# Reading a minibinder interface on an N-6 DNA methylase

Target, an N-6 DNA methylase or one domain of it: MNSQGRGACILPNGVLFRGNEEEAVRRKIIEKRYIRGIISLPANLFFGTGIPACIIIIDKAKTSTSKGIFMIDARSGFAKDGAKNRLREQDIRRVFDAWETLENLEANGNLDDKEETIPHFARFVPYTEITNERNDCNLNVSRYITPVDAAYLHH

Starting binder, 63 residues: MEYLKEYVEKVKENALLGLDDKIVKYLAKVTFEDFKEYNPNGTEEDFKEFLKEMDELHKRIFN

The predicted pose of the binder on its target:
């Protein structure tokens, strides 16, 4: 296992987009290339609150040569468990499988920096797109991956 | 606010100390702001329980 700054944090989604003065902190995080990837999780995973959360993957050894961030939109992968939602084992496995797919493409020089590697679910997003004035270092995954529209699932 | 310091230390541990103190304080501040937005009447005890649930989810996914 590589212990040189590789880790994972679960944080609420606001860390990805909030703040006027905090935006400067987020820009520094992006510039330092700490973030290997961001995984957006389903809402309502927590008792008593609907706070949406994300996973941030830190891997400084890998990001020193990377030109972007892996993003996974895992918001639709859950089962209802009473009054809240729960990640099933297959939901978690799907995220890890998508991460492995992105890493394998990167290792082979085959990452696409414009298209979704797994439609509506996984994408490599270049820093040039993130820092573009239109996105302004907003790291919300839904800006970069087109979500599955419920209207398209009506069949 | 001692529970916020505990949360900050957990974030540092989970990221294998790859983040400096300014960044961790930012993450903790936004975490609290998100909690209050979704739970305007939430108590400090409610917030501590939320932090515990995030830690348990982390263990479920990565352990």
């Amino acid at each position: 296992m590589n212990s040189q700054g590789r880790g994972a944090c679960i944080l609420p989604n606001g860390v990805l987009f909030r703040g006027n003065e905090e935006e400067a902190v987020r820009r520094k995080i992006i510039e330092k290339r700490y973030i290997r990837g961001i995984i957006s999780l389903p809402a309502n995973l927590f008792f008593g609150t609907g706070i949406p959360a994300c996973i941030i993957i830190i891997d400084k050894a890998k990001t020193s040569t990377s030109k972007g961030i892996f993003m996974i939109d895992a918001r639709s992968g859950f089962a209802k468990d009473g009054a809240k939602n729960r990640l099933r084992e297959q939901d978690i496995r799907r995220v890890f499988d998508a991460w492995e797919t992105l890493e394998n493409l990167e290792a082979n020089g085959n990452l696409d920096d414009k298209e979704e590697t797994i439609p509506h679910f996984a994408r490599f997003v270049p820093y040039t797109e993130i820092t573009n004035e239109r996105n302004d270092c907003n790291l919300n995954v839904s800006r970069y991956i087109t979500p599955v529209d419920a209207a398209y699932l009506h069949h | 606010m001692e529970y916020l310091k505990e949360y900050v230390e957990k974030v540092k541990e989970n990221a294998l100390l790859g983040l400096d103190d300014k960044i961790v304080k930012y993450l903790a501040k936004v975490t609290f702001e998100d909690f209050k937005e979704y739970n305007p009447n939430g108590t400090e005890e409610d917030f501590k329980e939320f932090l515990k649930e995030m830690d348990e989810l982390h263990k479920r996914i990565f352990n």

The site runs from a hydrophobic stretch of target strands (Ala8 to Pro12, Ile55, Ile57), past helix residues Val15, Val25 and Ile29, to loops carrying Arg18, Phe46 and Ile51. The binder meets it with three helices.

Nothing here was measured in a lab: every structure and every outcome is a computer prediction. All replacements are in the binder, and each mutant is built on and compared with the template, the best design so far.

## Helix 2 and its neighbors

Binder Val30 rests against target Gly14, Val15 and Arg18. Does changing valine 30 to isoleucine enhance affinity over the template?

Prediction: No, affinity is comparable, and the template stands. Ile30 touches the same residues, so its extra carbon seems to add little.

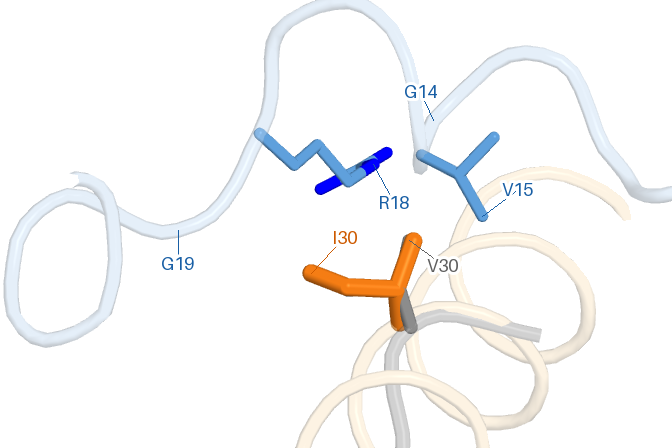
Valine 30 to isoleucine near target Gly14, Val15 and Arg18, with the old side chain gray, the new one orange and the target blue. Only one of the repeated predictions is pictured each time, with dashes for its possible hydrogen bonds; only those that persist from model to model count as bonds in the text.

Binder Asn14 makes a backbone hydrogen bond with target Ala8, and binder Lys22 has no steady partner. Binder Asp34 touches target Pro12, hydrogen-bonds to the Gly14 backbone and forms a salt bridge with Arg18. What comes of changing asparagine 14 to leucine, lysine 22 to glutamate and aspartate 34 to glutamate?

Prediction: Binding improves, and this mutant becomes the template. Leu14 lies against target Cys9, Glu22 reaches target Val25 and Lys28, and Glu34 keeps the salt bridge while losing the hydrogen bond. Binder Leu17 and Gly18 also gain contacts. Added hydrophobic cover and a new charge pair may both help, but no single replacement can be credited.

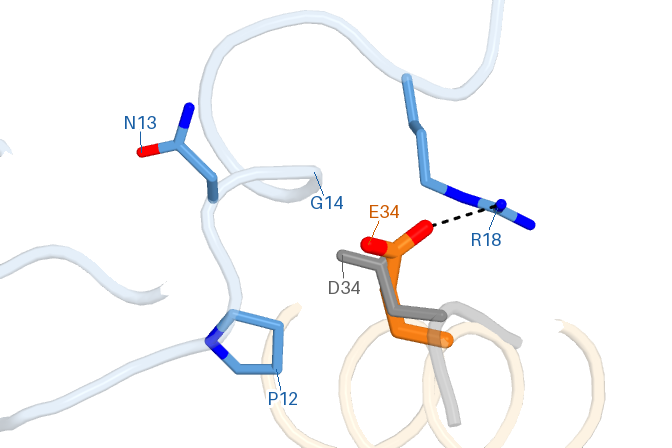
Aspartate 34 to glutamate, with target Pro12, Gly14 and Arg18.

## Helix 3 and the face of helix 2

Binder His58 hydrogen-bonds to the backbone of target Ala8 and touches Ile10. A colleague expects histidine 58 to threonine to weaken binding. Is that so?

Prediction: Yes, it weakens, and the template is retained. Thr58 still touches target Ile10, but the hydrogen bond is gone, probably because threonine is too short to reach the strand's backbone.

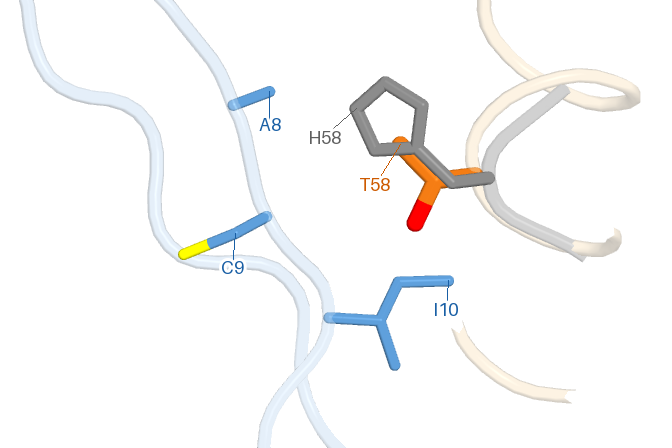
Histidine 58 to threonine, with target Ala8, Cys9 and Ile10.

Binder Tyr26 lies on target Glu22 and Val25 and hydrogen-bonds to the Arg18 backbone. Binder Glu33 pairs with that arginine, and binder Phe62 sits among target Ala8, Ile55, Ile57 and Phe96. Tyrosine 26 to arginine, glutamate 33 to serine and phenylalanine 62 to histidine: keep or toss?

Prediction: Toss; binding is far worse. The binder cannot be placed with confidence, so there are no new contacts to read. Putting polar groups where aromatic rings covered hydrophobic surface is one plausible cause.

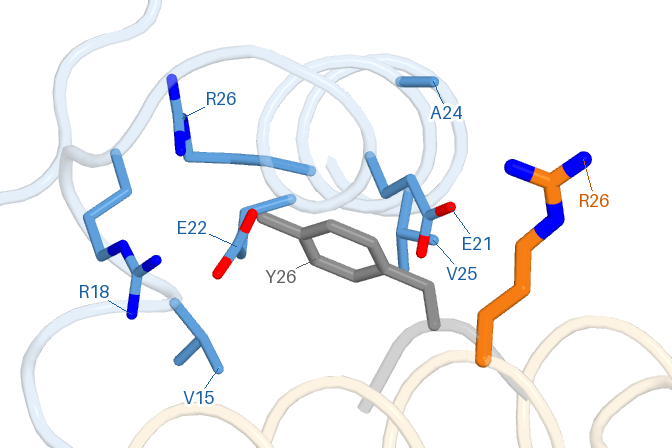
Tyrosine 26 to arginine, with target Arg18, Glu22 and Val25.

Binder Ile23 touches target Ile29 and Tyr34, while binder Tyr26 and His58 each hydrogen-bond to the target backbone. Does affinity rise with isoleucine 23 to lysine, tyrosine 26 to tryptophan and histidine 58 to phenylalanine?

Prediction: No, it falls sharply, and the template stays. Both hydrogen bonds vanish, Lys23 loses target Tyr34, and binder Asp20 loses its links to target Lys32 and Tyr34. Phe58 touches more of the strand, but extra packing apparently cannot offset these losses.

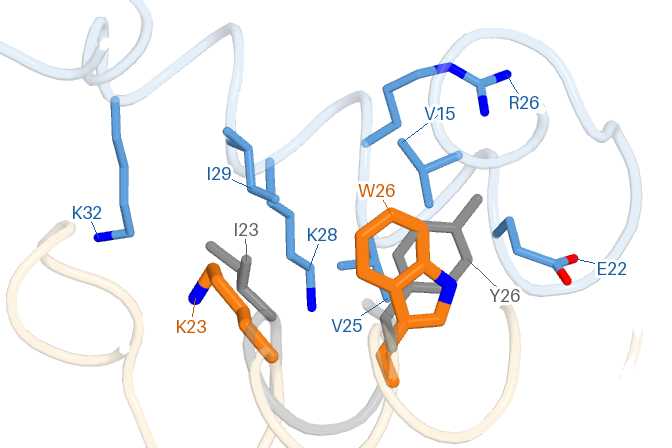
Tyrosine 26 to tryptophan and isoleucine 23 to lysine, with target Glu22, Val25, Ile29 and Lys32.

Binder Leu27 meets target Leu11 and Val15, binder Glu34 pairs with target Arg18, and binder Phe35 leans on target Ile51. What is the outcome of leucine 27 to valine, glutamate 34 to aspartate and phenylalanine 35 to leucine?

Prediction: A large reduction in binding, so none is kept. Val27 no longer reaches target Leu11, although Asp34 keeps the salt bridge and Leu35 still touches target Ile51. Shrinking two hydrophobic side chains may loosen the packing.

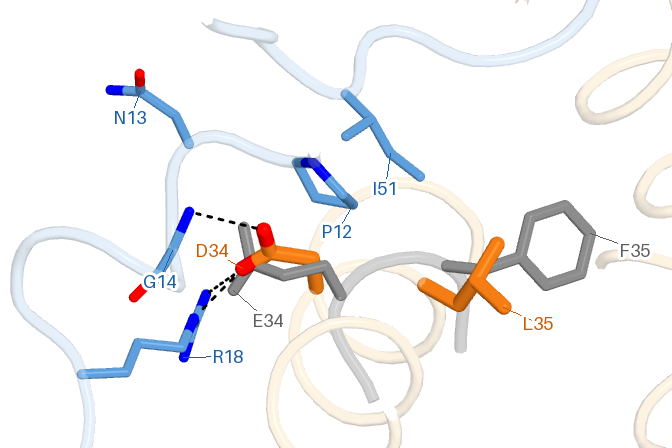
Glutamate 34 to aspartate and phenylalanine 35 to leucine, with target Pro12, Gly14, Arg18 and Ile51.

## Around target Leu11 and Ile51

Binder Lys10 grazes target Ile10 and Leu11, binder Leu16 grazes target Met1 and Asn2, and binder Leu27 lies on target Leu11 and Val15. Your colleague thinks lysine 10 to alanine, leucine 16 to lysine and leucine 27 to phenylalanine will bind more poorly. Do you agree?

Prediction: Binding is comparable, leaving the template as it is. Ala10 and Lys16 make no steady contact, while Phe27 additionally reaches target Ile29. This hydrophobic patch appears to have room for a ring.

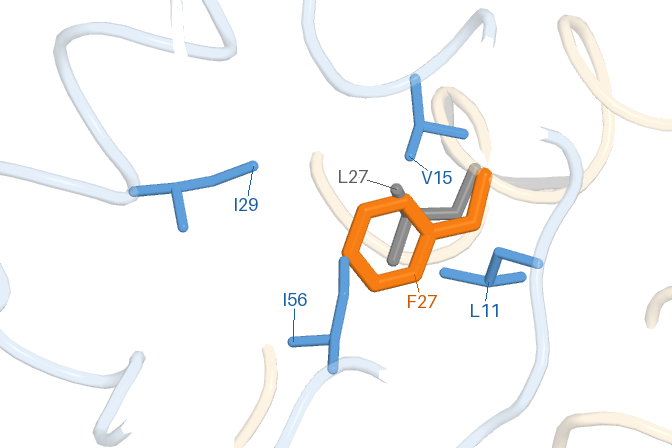
Leucine 27 to phenylalanine, with target Leu11, Val15 and Ile29.

Binder Leu16 and Leu27 begin with those same contacts, and binder Lys52 has no steady partner. Leucine 16 to lysine, leucine 27 to tyrosine and lysine 52 to glutamate: keep or toss?

Prediction: Either, since binding is about the same; the template carries on. Tyr27 also extends to target Ile29, while Lys16 and Glu52 stay clear of the target. Again a ring seems to fit without an evident benefit.

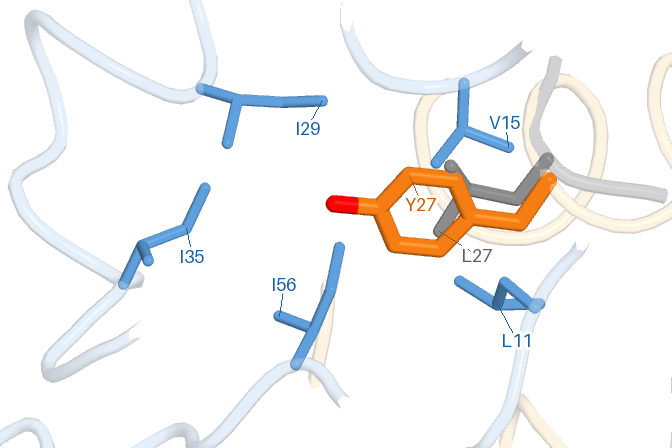
Leucine 27 to tyrosine, with target Leu11, Val15 and Ile29.

Binder Phe35 has target Ile51 as its partner. Does phenylalanine 35 to isoleucine enhance affinity?

Prediction: No, affinity is greatly diminished, and Phe35 stays. Ile35 only brushes target Ile51, and binder Leu17, Gly18 and His58 lose contacts far away. The ring may therefore support the binder's own shape, which would also fit the poor showing of the Leu35 mutant.

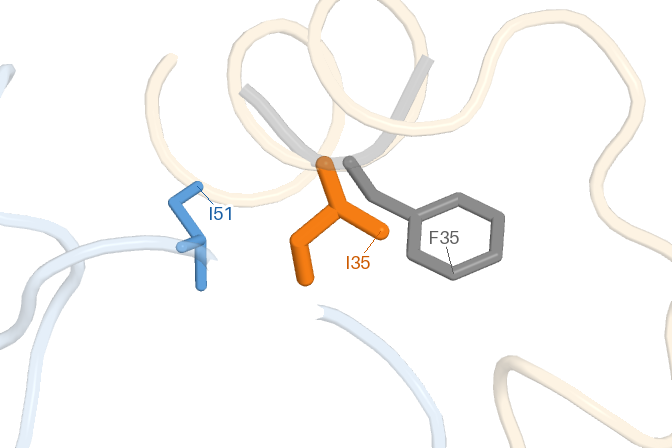
Phenylalanine 35 to isoleucine, with target Ile51.

## The first binder loop and the target loops

Binder Leu19 touches target Tyr34 and Ile58. Binder Tyr26 contacts target Arg18, Glu22 and Val25, and binder Tyr38 covers target Gly50, Ile51 and Pro52. What follows from leucine 19 to threonine, tyrosine 26 to leucine and tyrosine 38 to methionine?

Prediction: A reduction in binding, so the template holds. Thr19 loses steady contact, Leu26 keeps only target Val25, and Met38 misses target Pro52. Each covers less of the target, so the cost may be shared.

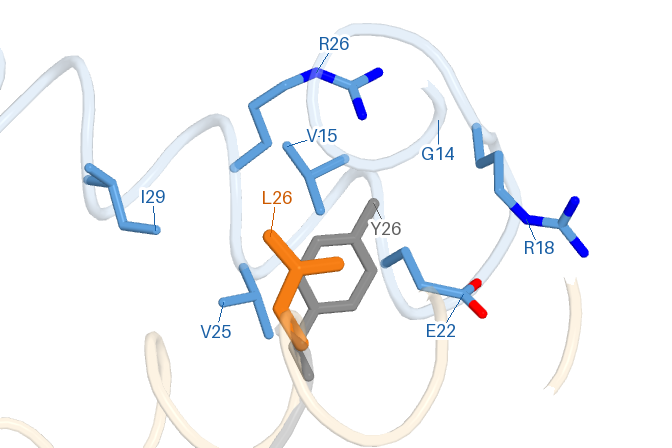
Tyrosine 26 to leucine, with target Arg18, Glu22 and Val25.

Binder Gly18 hydrogen-bonds through its backbone to target Lys60, binder Lys29 pairs with target Glu22, and binder Tyr38 covers target Gly50 to Pro52. Is your colleague right to expect weaker binding from glycine 18 to leucine, lysine 29 to isoleucine and tyrosine 38 to methionine?

Prediction: Yes, much weaker, and the mutant is dropped. Leu18 touches target Ile58, but the hydrogen bond, the salt bridge and the Pro52 contact all go. Binder Leu17 and Leu19 lose contacts too, suggesting the loop may depend on glycine's flexibility.

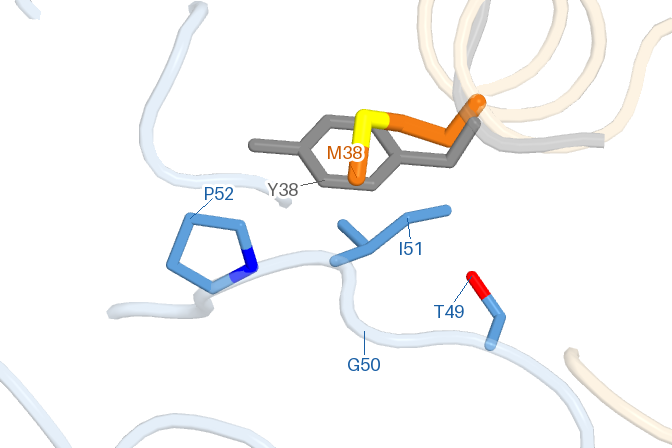
Tyrosine 38 to methionine, with target Gly50, Ile51 and Pro52.

Binder Lys10 makes only glancing contact with target Ile10 and Leu11. Lysine 10 to alanine, on its own: keep or toss?

Prediction: Toss; binding worsens. Ala10 has no steady contact, and binder Asp20 and Glu22 lose their hold on target Tyr34 and Val25, respectively. The contacts do not explain this well, especially as an earlier mutant carried Ala10 without net loss.

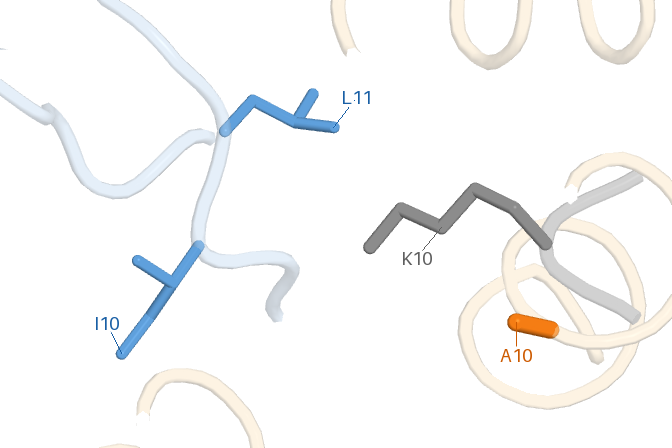
Lysine 10 to alanine, with target Ile10 and Leu11.

Binder Glu34 touches target Pro12, Gly14 and Arg18, binder Tyr38 covers target Gly50 to Pro52, and binder Ile61 nestles among target Ile55, Leu87, Ile92 and Phe96. Is affinity enhanced by glutamate 34 to aspartate, tyrosine 38 to phenylalanine and isoleucine 61 to methionine?

Prediction: No, it is diminished, and the template remains. Asp34 keeps the salt bridge and Phe38 keeps its partners, but Met61 loses target Leu87 and Phe96. Branched isoleucine may fill that pocket better, though this mutant cannot isolate the effect.

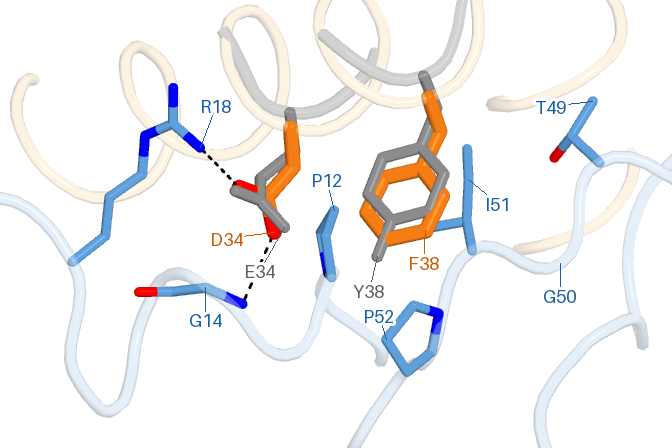
Glutamate 34 to aspartate and tyrosine 38 to phenylalanine, with target Pro12, Arg18, Ile51 and Pro52.

## Around target Lys32 and Arg18

Binder Asp20 forms salt bridges with target Lys28 and Lys32 and a hydrogen bond to target Tyr34. What does aspartate 20 to arginine do to binding?

Prediction: It reduces binding, so Asp20 stays. Arg20 loses those bonds and brings a positive charge near target Lys32. Attraction has probably turned into repulsion.

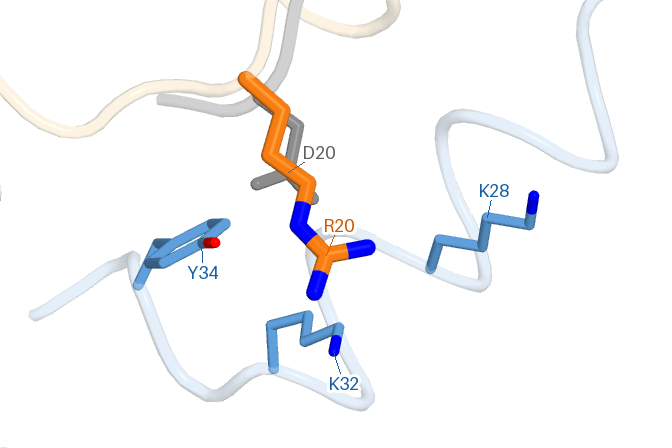
Aspartate 20 to arginine, with target Lys28, Lys32 and Tyr34.

In the template, binder Val30 touches target Gly14 and Val15. Your colleague suspects that valine 30 to arginine binds more poorly. Does it?

Prediction: No, it binds more strongly and becomes the template. Arg30 lies against target Val15 and Arg18, and binder Tyr26 gains a hydrogen bond to target Arg26, although binder Glu33 loses its salt bridge. Arginine's long chain may pack well enough here to outweigh the nearby like charge.

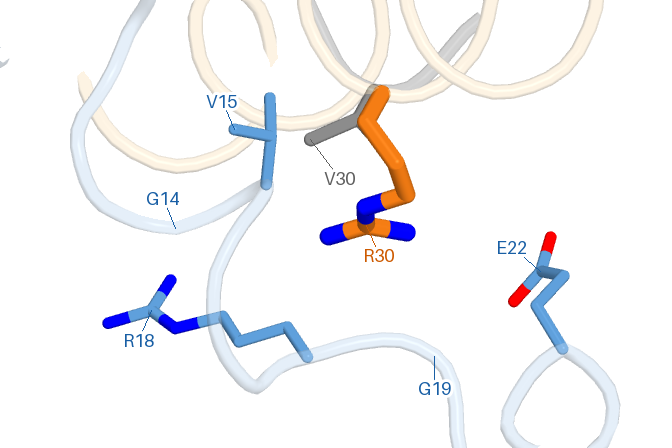
Valine 30 to arginine, with target Gly14, Val15, Arg18 and Glu22.

## Along the target strand from Gly7 to Leu11

Binder Leu17 rests on target Gly7 and Cys9, binder Leu27 on target Leu11 and Val15, and binder Met54 on target Ile10 and Phe46. Leucine 17 to valine, leucine 27 to tyrosine and methionine 54 to leucine: keep or toss?

Prediction: Toss; binding worsens. Tyr27 adds target Ile29 and Ile56, but Val17 leaves the strand and Leu54 loses target Ile10. Since Tyr27 was tolerated earlier, the two shorter side chains are the likelier cause.

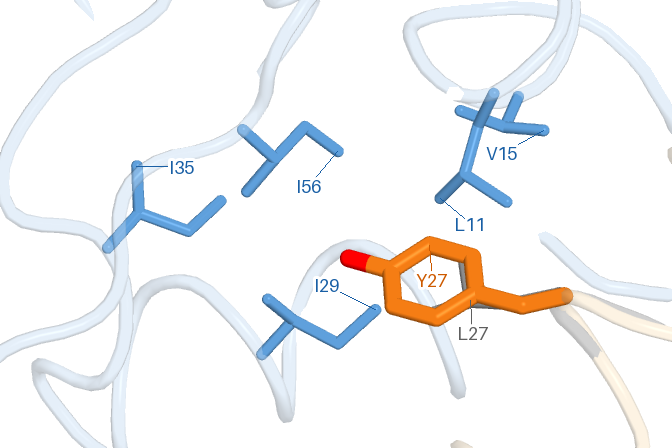
Leucine 27 to tyrosine, with target Leu11, Val15, Ile29 and Ile56.

Binder Tyr7 has no steady contact, binder Leu27 touches target Leu11 and Val15, and binder Arg30 touches target Val15 and Arg18. Do tyrosine 7 to lysine, leucine 27 to tyrosine and arginine 30 to isoleucine enhance affinity?

Prediction: No, it is diminished, and the template stands. Lys7 finds no partner, Tyr27 adds target Ile29 and Ile30 adds target Gly14, but binder Tyr26 loses its bond to target Arg26. Isoleucine earlier matched valine at position 30, so giving up arginine plausibly explains the drop.

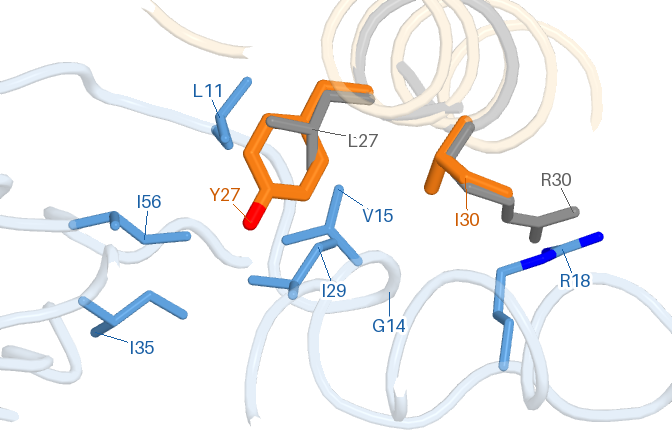
Arginine 30 to isoleucine and leucine 27 to tyrosine, with target Leu11, Val15, Arg18 and Ile29.

Binder Ala15 has no steady contact, binder Leu17 lies on target Gly7 and Cys9, and binder Met54 on target Ile10 and Phe46. What results from alanine 15 to glutamate, leucine 17 to valine and methionine 54 to leucine?

Prediction: A large reduction in binding, and nothing is carried forward. Glu15 finds no partner, Val17 shifts to target Gly5, Arg6 and Ile58, and Leu54 again loses target Ile10. Poorer coverage of the strand probably contributes.

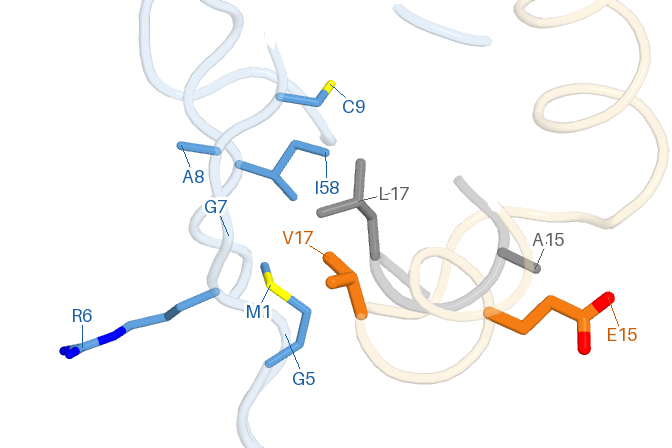
Leucine 17 to valine and alanine 15 to glutamate, with target Gly5, Arg6, Gly7, Cys9 and Ile58.

## The whole interface

The best design carries asparagine 14 to leucine, lysine 22 to glutamate, valine 30 to arginine and aspartate 34 to glutamate. It is predicted to bind far better than the starting binder, with a confidently modelled interface.

Final binder: MEYLKEYVEKVKELALLGLDDEIVKYLAKRTFEEFKEYNPNGTEEDFKEFLKEMDELHKRIFN

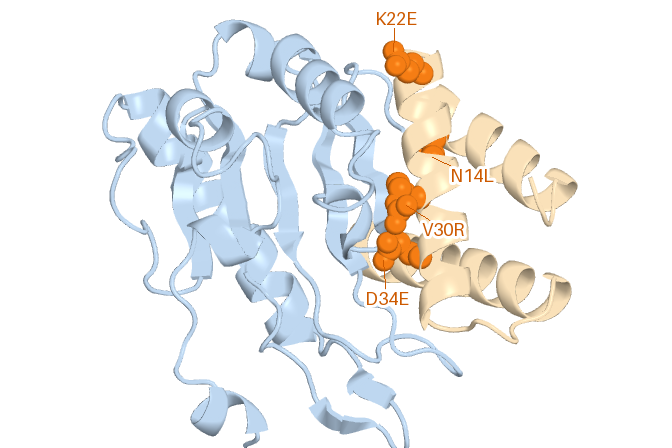
The final complex, with the target pale blue, the binder pale orange and the side chains that differ from the start as orange spheres.

The predictions favor generous hydrophobic cover: binder Leu14, Leu17 and Met54 along target Gly7 to Ile10, leucine or a ring at binder position 27, and binder Ile61 and Phe62 around target Ile55 and Phe96. They favor aromatic binder residues 35 and 38 by target Ile51, and binder Tyr26 and His58 for hydrogen bonds to the target backbone.

Among charges, they favor acids at binder positions 20 and 22 facing target Lys28 and Lys32, an acid at 34 facing target Arg18, and arginine at 30. Single replacements support Lys10, Asp20, Arg30, Phe35 and His58 in the binder; the other preferences rest on modelled contacts and combined mutants. The predictions argue against a positive charge at binder position 20, smaller side chains at packed positions, and trading hydrogen bonds to the target backbone for bulk.